The target is a peptidase A2 domain-containing protein from unclassified Candidatus Omnitrophota.

Target sequence: MSVDFPIGTKVISLGRVTNPVVPILVRTRTGYAPFDFLVDTGADCSMMPVSVAETELGFSFARASQETFFGIEGSGLRVYRGWVSLKIGPYPLRVRCVFSPHERSPLILGRMDVFRHFTIAFDNRFHRIRFTKLTR

Starting minibinder: MLETAKRLLREKARREYPDYLVKAYGEPKYDPKTNRYYDYFVLFPKDGDEDGIQTAAVYVDAAEVEAAQ

Here is the predicted structure of the unmutated complex.
Amino acid sequence: MSVDFPIGTKVISLGRVTNPVVPILVRTRTGYAPFDFLVDTGADCSMMPVSVAETELGFSFARASQETFFGIEGSGLRVYRGWVSLKIGPYPLRVRCVFSPHERSPLILGRMDVFRHFTIAFDNRFHRIRFTKLTR
Amino acid sequence: MLETAKRLLREKARREYPDYLVKAYGEPKYDPKTNRYYDYFVLFPKDGDEDGIQTAAVYVDAAEVEAAQ
Repeated sequence: MSVDFPIGTKVISLGRVTNPVVPILVRTRTGYAPFDFLVDTGADCSMMPVSVAETELGFSFARASQETFFGIEGSGLRVYRGWVSLKIGPYPLRVRCVFSPHERSPLILGRMDVFRHFTIAFDNRFHRIRFTKLTR
Repeated sequence: MLETAKRLLREKARREYPDYLVKAYGEPKYDPKTNRYYDYFVLFPKDGDEDGIQTAAVYVDAAEVEAAQ
């Protein structure tokens, strides 16, 4: 069983590039709602801004401990962590997520708790991303 | 052009997902590689089962949009 999403594009200073952003449902205080996630094979863990987690998901980080999360650039990012309930197409899953205090941080779908459930194909010939649920 | 695509996409979403209420998410986009317009939809099961909610992409050919104007 699989679900397909189109691959979009965006313009950056170097030109037009593929932009694999897909609408993923997230369990919020009021039920499932769609959010645009960048599907990022280079990210160990999913990420969203603290502001989104607080306003939409009802998280509170007032007494939470921050952790250092090392990204591609190598400098640490002070984040919180927690669990988020998602649906990719019809497929529910719970994923570990880091919450960035930087409001402009993207929503990222990373590898942790995701890759073990799907074959994910970035297919430029058919201009789509296909998530195929693993049967084991 | 975009309004016509939006209408056709919603109509097609209803045909493809007859057991769902369909709600467009975002605005229609054009894909020149496939010469189609597409949009995303949140699909709500008509029986109200929250576990059945999902997202999907729906497409219409640009030729259909031109013909419907």

All structures and binding outcomes here are computational estimates, and none has been measured.

## Step 1: Y25K/E50R/Q54R/A57V

In the starting binder, the first parent, loop residue Y25 lies against target P23, P34 and D36 and hydrogen-bonds to D36. E50 grazes target R27 and Y32, while in strand 4, Q54 meets target G89 and P90 and A57 meets target P6.

Predicted binding for this variant shows a large loss relative to the parent, which is kept. The variant cannot be placed reliably on the target. Losing the Y25 ring and its hydrogen bond is a plausible cause, but the four substitutions cannot be separated.

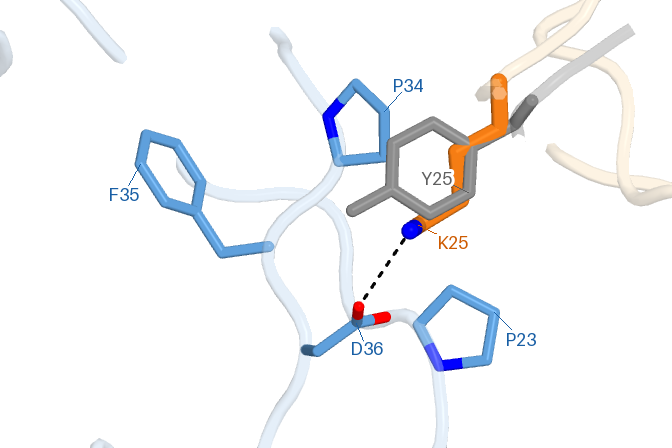
Y25K beside target P23, P34 and D36, with the old side chain gray, the new one orange and target residues blue. Here and below, any dashes link polar atoms that lie close in one sampled model; the text follows the consensus of the predictions, so the two can differ.

## Step 2: Y38L/Y40W/G52T/Q54R

In binder strand 3, Y38 rests on target P6, and Y40 spans target F5, P6 and P23. Loop residue G52 brushes target K87, and Q54 contacts target G89 and P90.

Predicted affinity is greatly diminished versus the parent, and no trustworthy binding mode emerges. Tryptophan may be too bulky for position 40, though any of the other substitutions could contribute.

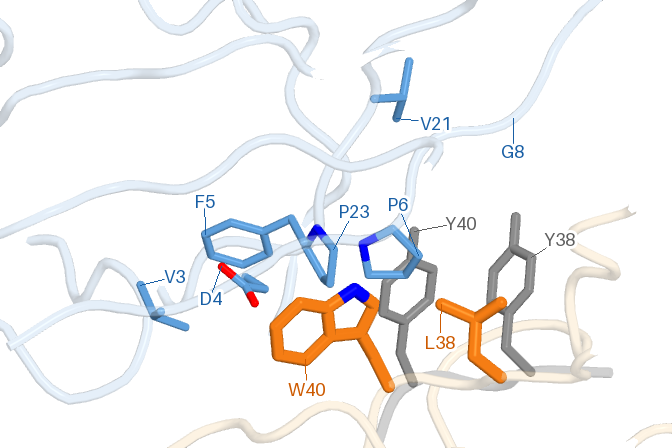
Y40W and Y38L, with target residues including F5, P6 and P23.

## Step 3: Y25K/Y38T/Y40I/T55V

The binder's Y25, Y38 and Y40 together cover target F5, P6, P23, P34 and D36. T55, in strand 4, hydrogen-bonds to the backbone of target P23 and touches target L25.

With these substitutions in place, computed binding falls sharply. The complex is too uncertain to read new contacts from. Aromatic rings stack well against proline, so removing three at once probably strips away much of the fit.

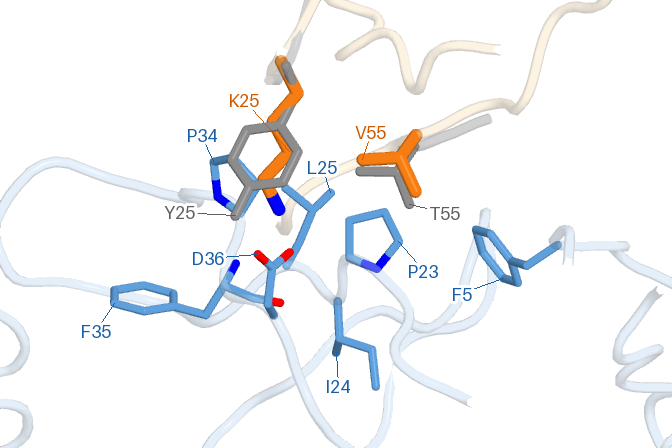
T55V and Y25K near target P23, L25, P34 and D36, with the variant laid onto the parent's pose.

## Step 4: K33Y/T55L

Binder loop residue K33 leans on target H127, and T55 contacts target L25 and the P23 backbone.

Versus the parent, K33Y/T55L is predicted to bind better, and it becomes the new parent. Y33 stays against H127, while L55 gives up the hydrogen bond and nestles among target P23, L25 and P34. Binder D31 loses its hold on H127, and binder I53 no longer meets L25. Leucine's larger nonpolar surface may outweigh these losses on such a hydrophobic patch, although the gain could also come from Y33.

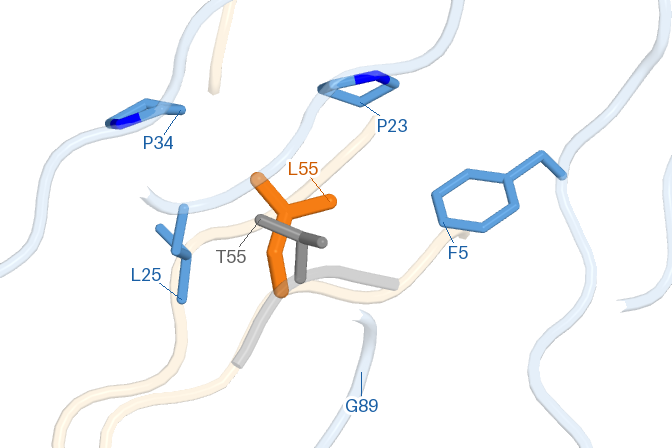
T55L among target F5, P23, L25, P34 and G89.

## Step 5: Y38F/Y59F

Binder Y38 and Y59, in strands 3 and 4, both lie against target P6. Each now loses its hydroxyl.

The computed verdict is neutral, so the parent keeps its tyrosines. Both phenylalanines still meet P6, suggesting that the rings are what matters here. Binder V42 also reaches target L25, and E50 forms a salt bridge with target R27, without net benefit.

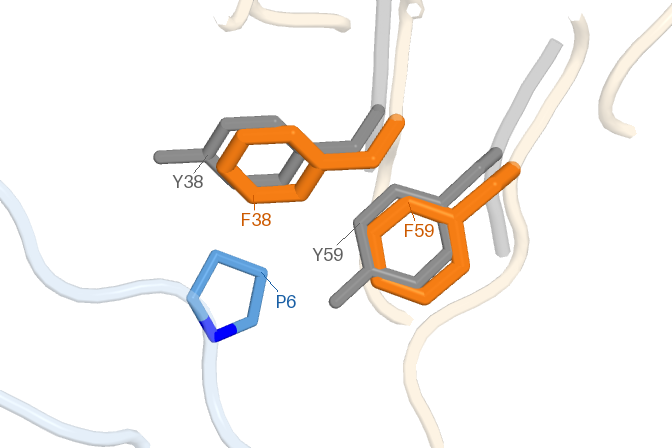
Y38F and Y59F around target P6.

## Step 6: Y40D

This single substitution replaces the binder ring that covers target F5, P6 and P23 with a short, charged side chain.

Modelled binding of the Y40D variant shows a large loss relative to the parent. D40 reaches only P23. The likely cost is twofold: packing is lost, and a carboxylate that prefers water sits against a nonpolar surface.

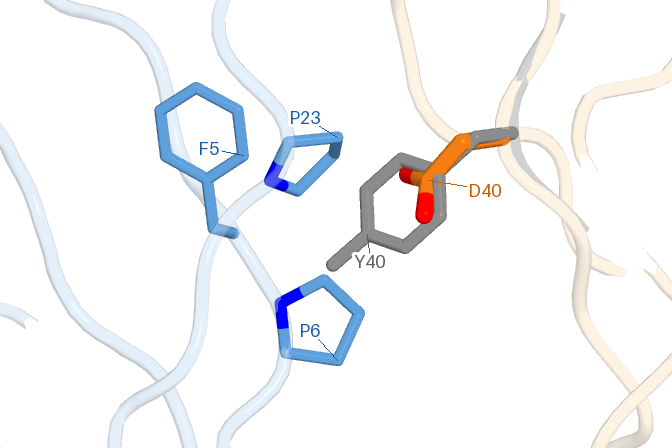
Y40D facing target F5, P6 and P23.

## Step 7: Y25A/Y33F/T34I/E50S

All four positions lie in binder loops. Y25 engages target P23, P34 and D36, Y33 rests on target H127, T34 has no steady contact, and E50 skims target Y32.

Expected affinity is far below the parent's. A25 retains only a glancing contact with P34, whereas F33 keeps H127, I34 just reaches it, and S50 still skims Y32. Y25A changes the contacts most and is the likeliest cause, though it is not tested alone.

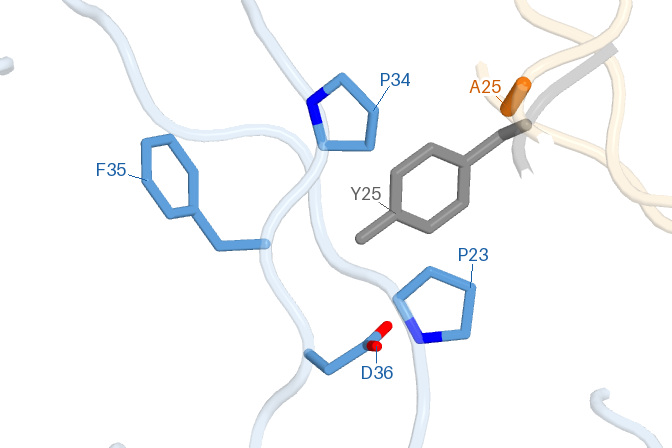
Y25A next to target P23, P34, F35 and D36.

## Step 8: Y40F

Binder Y40, seated on target F5, P6 and P23, loses its hydroxyl.

With Y40F in place, predicted binding rises, and the substitution is carried forward. F40 keeps P6 and P23 but not F5, while binder V42 gains target L25 and binder I53 gains target Y32. The smaller ring system may let neighboring side chains settle closer, a benefit that would depend on those neighbors.

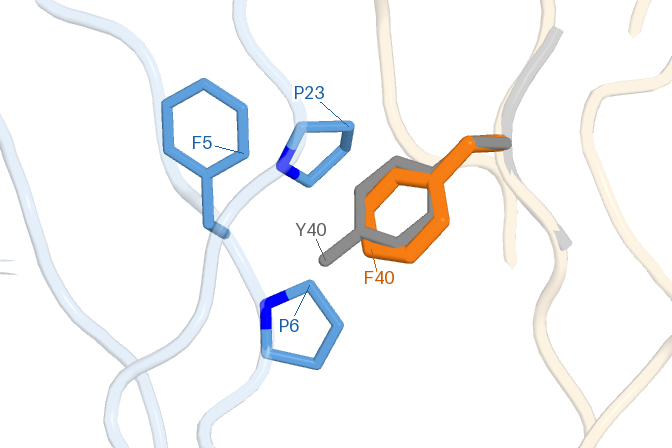
Y40F beside target F5, P6 and P23.

## Step 9: Q54L

In this parent, Q54 in strand 4 sits against target P90. Leucine makes the position nonpolar.

Versus the parent, Q54L is expected to bind about equally well, and it is not adopted. L54 still meets P90, which seems to accept either side chain. Elsewhere, binder D51 gains a salt bridge with target R27, and V42 loses target L25.

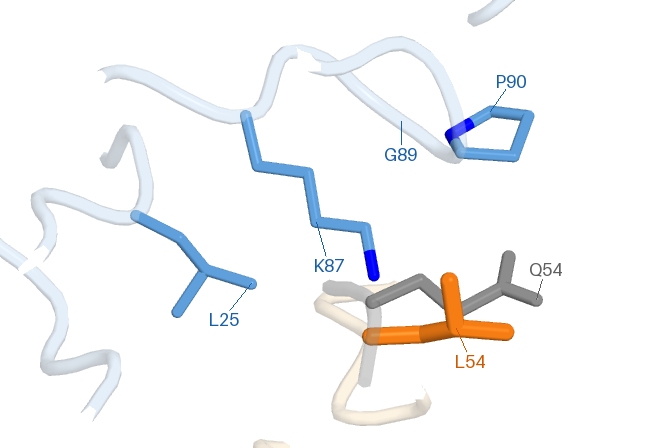
Q54L near target L25, K87, G89 and P90.

## Step 10: F40S/E50Q/G52A/A57P

The parent's F40 covers target P6 and P23, and its E50 forms a salt bridge with target R27. G52 lightly touches target K87, as A57 does target D4 and P6.

The predicted verdict is a large loss. S40 scarcely reaches P23, Q50 loses the salt bridge, and binder I53 parts from target Y32. A52 still only brushes K87. P57 does meet P6, but proline lacks the backbone NH used in strand pairing. Lost packing, lost charge and a disturbed strand could all contribute.

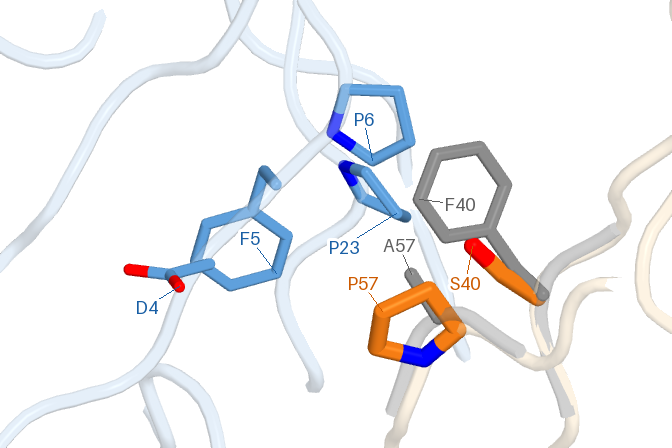
F40S and A57P with target D4, F5, P6 and P23.

## Step 11: D51N

Binder loop residue D51 makes a backbone hydrogen bond to target K87. Asparagine has a similar shape but no charge.

Computed binding for the D51N variant is on a par with the parent, which keeps D51. The hydrogen bond persists, as expected for a main-chain interaction, so the charge appears dispensable in this parent.

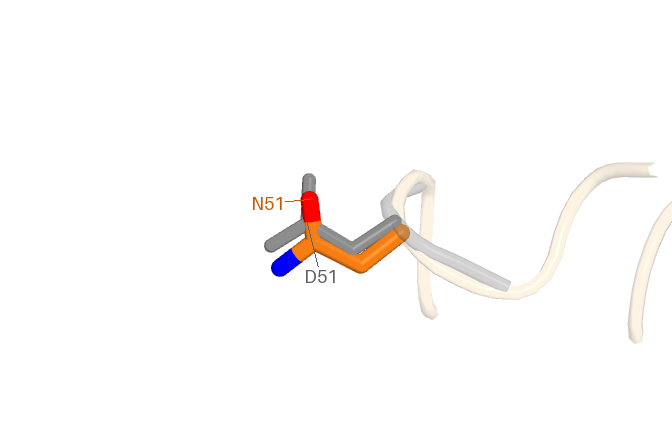
D51N, with no target residue close enough to be drawn.

## Step 12: Y38L/L55Y

Binder Y38 contacts target P6, and L55 contacts target P23 and L25. The two positions exchange residue types.

Modelled affinity is greatly diminished versus the parent, with no dependable placement of the binder. Tyrosine may crowd the space that suits L55, or leucine may be a poor substitute for the ring on P6. This step cannot distinguish the two.

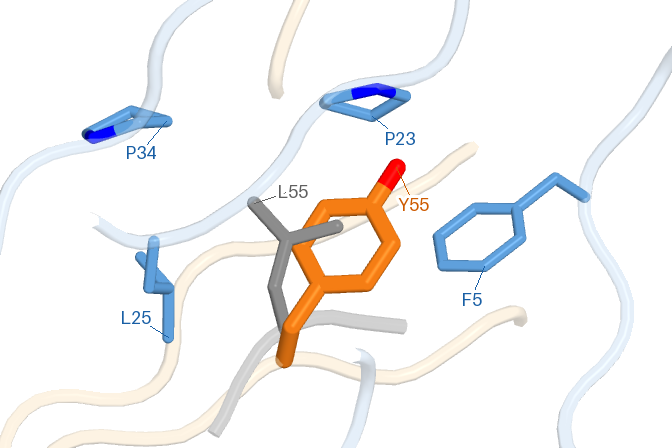
L55Y among target F5, P23, L25 and P34.

## Step 13: L55D/Y59K

Two charges enter binder strand 4, where L55 lies on target P23 and L25, and Y59 on target P6.

With L55D/Y59K in place, predicted binding falls. D55 touches target F5 and L25 and hydrogen-bonds to the backbone of target G89, while K59 hardly reaches P6. Binder F40 and Q54 pick up F5 and G89, respectively. These additions probably fail to repay the cost of partly burying a charge, losing a ring, or both.

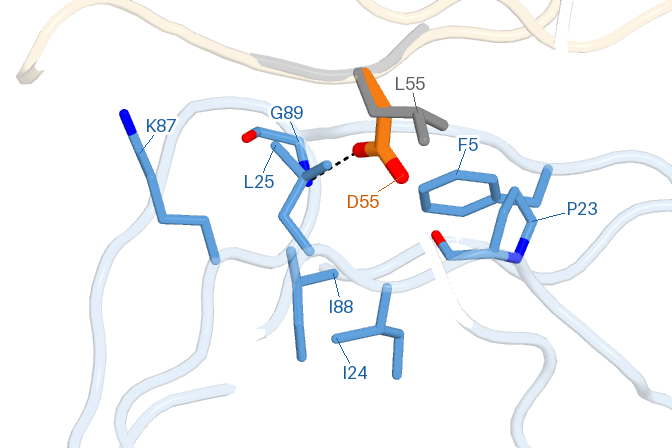
L55D with target residues including F5, P23, L25 and G89.

## Step 14: E50D/I53V/Q54L/A57V

In the binder loop, E50 pairs with target R27, and I53 touches target Y32 while its backbone hydrogen-bonds to target K87. In strand 4, Q54 meets target P90, and A57 grazes target D4 and P6.

Versus the parent, this variant is predicted to bind better, and all four substitutions are carried forward. D50 keeps the salt bridge, contacts target G31 and hydrogen-bonds to the Y32 backbone, and binder D51 now pairs with R27 too. V53 adds target L25 to the position's contacts, L54 keeps P90, and V57 sits firmly on P6. Binder V42 loses L25, and Y59 loses P6. Shorter side chains may let the loop fit more closely while V57 fills a gap, but no single substitution can take the credit.

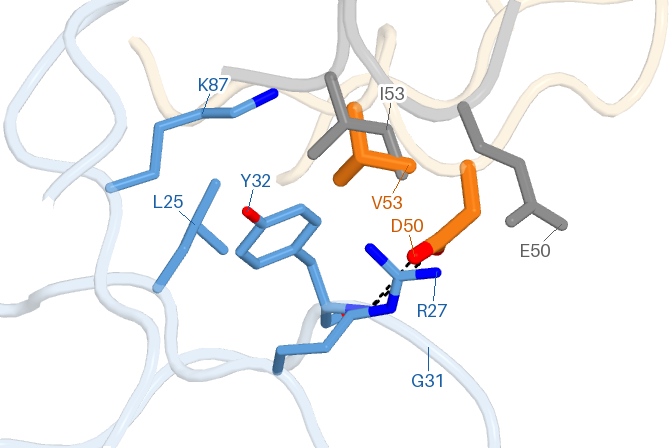
I53V and E50D beside target L25, R27, G31, Y32 and K87.

## Step 15: G52R

Binder G52 makes only glancing contact with target K87. Arginine adds a long, positively charged side chain to the loop.

The modelled verdict is neutral, and the parent keeps glycine. R52 engages K87 no more than G52 does, so it probably points toward solvent, where size and charge matter little.

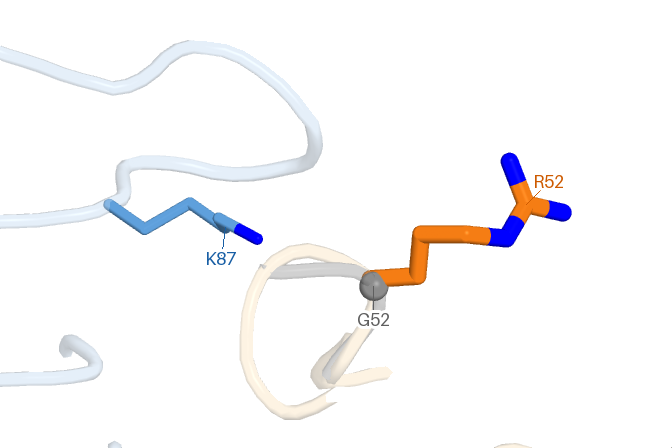
G52R near target K87.

## Step 16: V53M

Binder V53 sits against target L25 and Y32, with its backbone bonded to target K87.

Predicted binding for the V53M variant shows a loss relative to the parent. M53 keeps Y32 and the backbone bond but loses L25, while binder L55 gains target P34. Compact, branched valine seems to fit this spot better than long, flexible methionine.

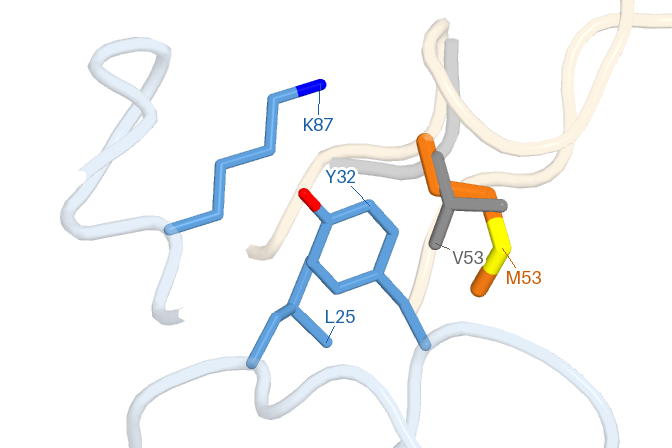
V53M with target L25, Y32 and K87.

## Step 17: F40E

Glutamate replaces the binder's F40 ring, which rests on target P6 and P23.

Computed affinity is sharply diminished versus the parent. E40 retains only P23, and binder D50 loses its contacts with target R27, G31 and Y32, although Y25 gains a hydrogen bond to the backbone of target D36. As with Y40D, an acid appears ill suited to this nonpolar patch, and here the disturbance seems to spread to the loop.

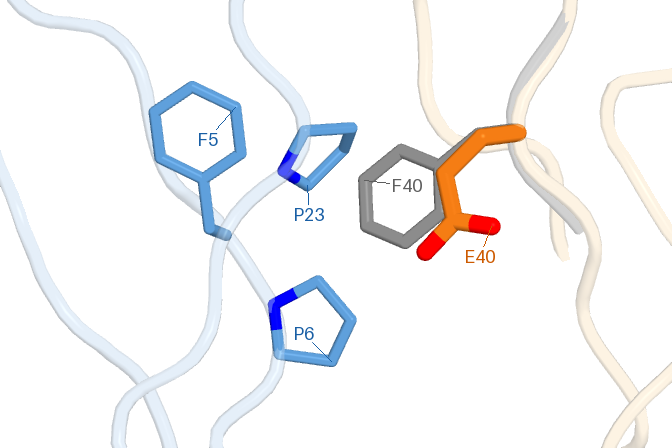
F40E facing target F5, P6 and P23.

## Step 18: F40Y

Binder F40, on target P6 and P23, regains the hydroxyl removed in step 8.

With F40Y in place, predicted binding stays about level, and the parent keeps F40. Y40 contacts target F5 as well as both prolines. Phenylalanine's earlier advantage therefore seems to depend on the surrounding sequence, and the contacts do not show why.

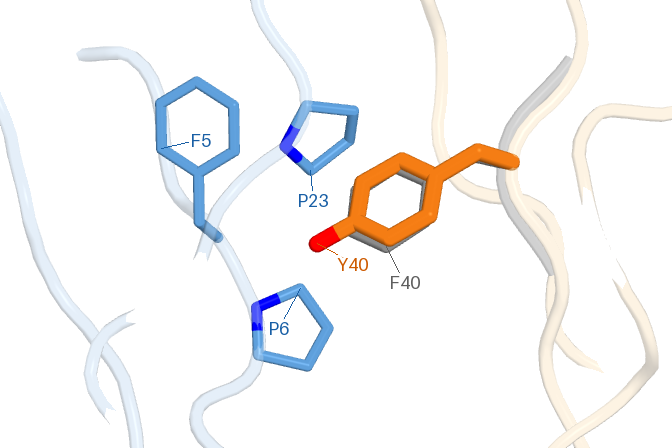
F40Y next to target F5, P6 and P23.

## What the predictions favor

The best design is the parent from step 14, which carries K33Y/Y40F/E50D/I53V/Q54L/T55L/A57V. Its interface is modelled with confidence, and it is predicted to bind far better than the starting design.

Final sequence: MLETAKRLLREKARREYPDYLVKAYGEPKYDPYTNRYYDFFVLFPKDGDDDGVLLAVVYVDAAEVEAAQ

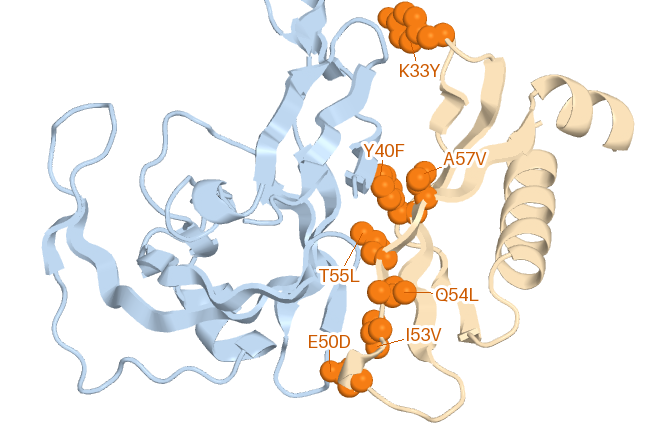
The final complex, with the target pale blue, the binder pale orange and side chains that differ from the start as orange spheres.

The predictions favor aromatic rings over the target's prolines. The evidence is clearest at binder position 40, where phenylalanine or tyrosine covers target P6 and P23. Combined substitutions also argue for a ring at position 38 and for Y25, which covers target P23 and P34 and hydrogen-bonds to D36. Binder Y33 supplies a further contact at target H127.

Beside these rings, the favored side chains are aliphatic and moderate in size: V53 on target L25 and Y32, L55 on target P23 and L25, and V57 on target P6. Binder D50 and D51 offer negative charge to target R27. The substitutions at 50, 53, 55 and 57 arrive in combinations, so their individual worth is uncertain. Positions 51, 52 and 54 tolerate the single substitutions tried.

The predictions disfavor acids at binder position 40 and methionine at 53. Less directly, they warn against removing the rings at 25 and 38, and against tyrosine or aspartate at 55.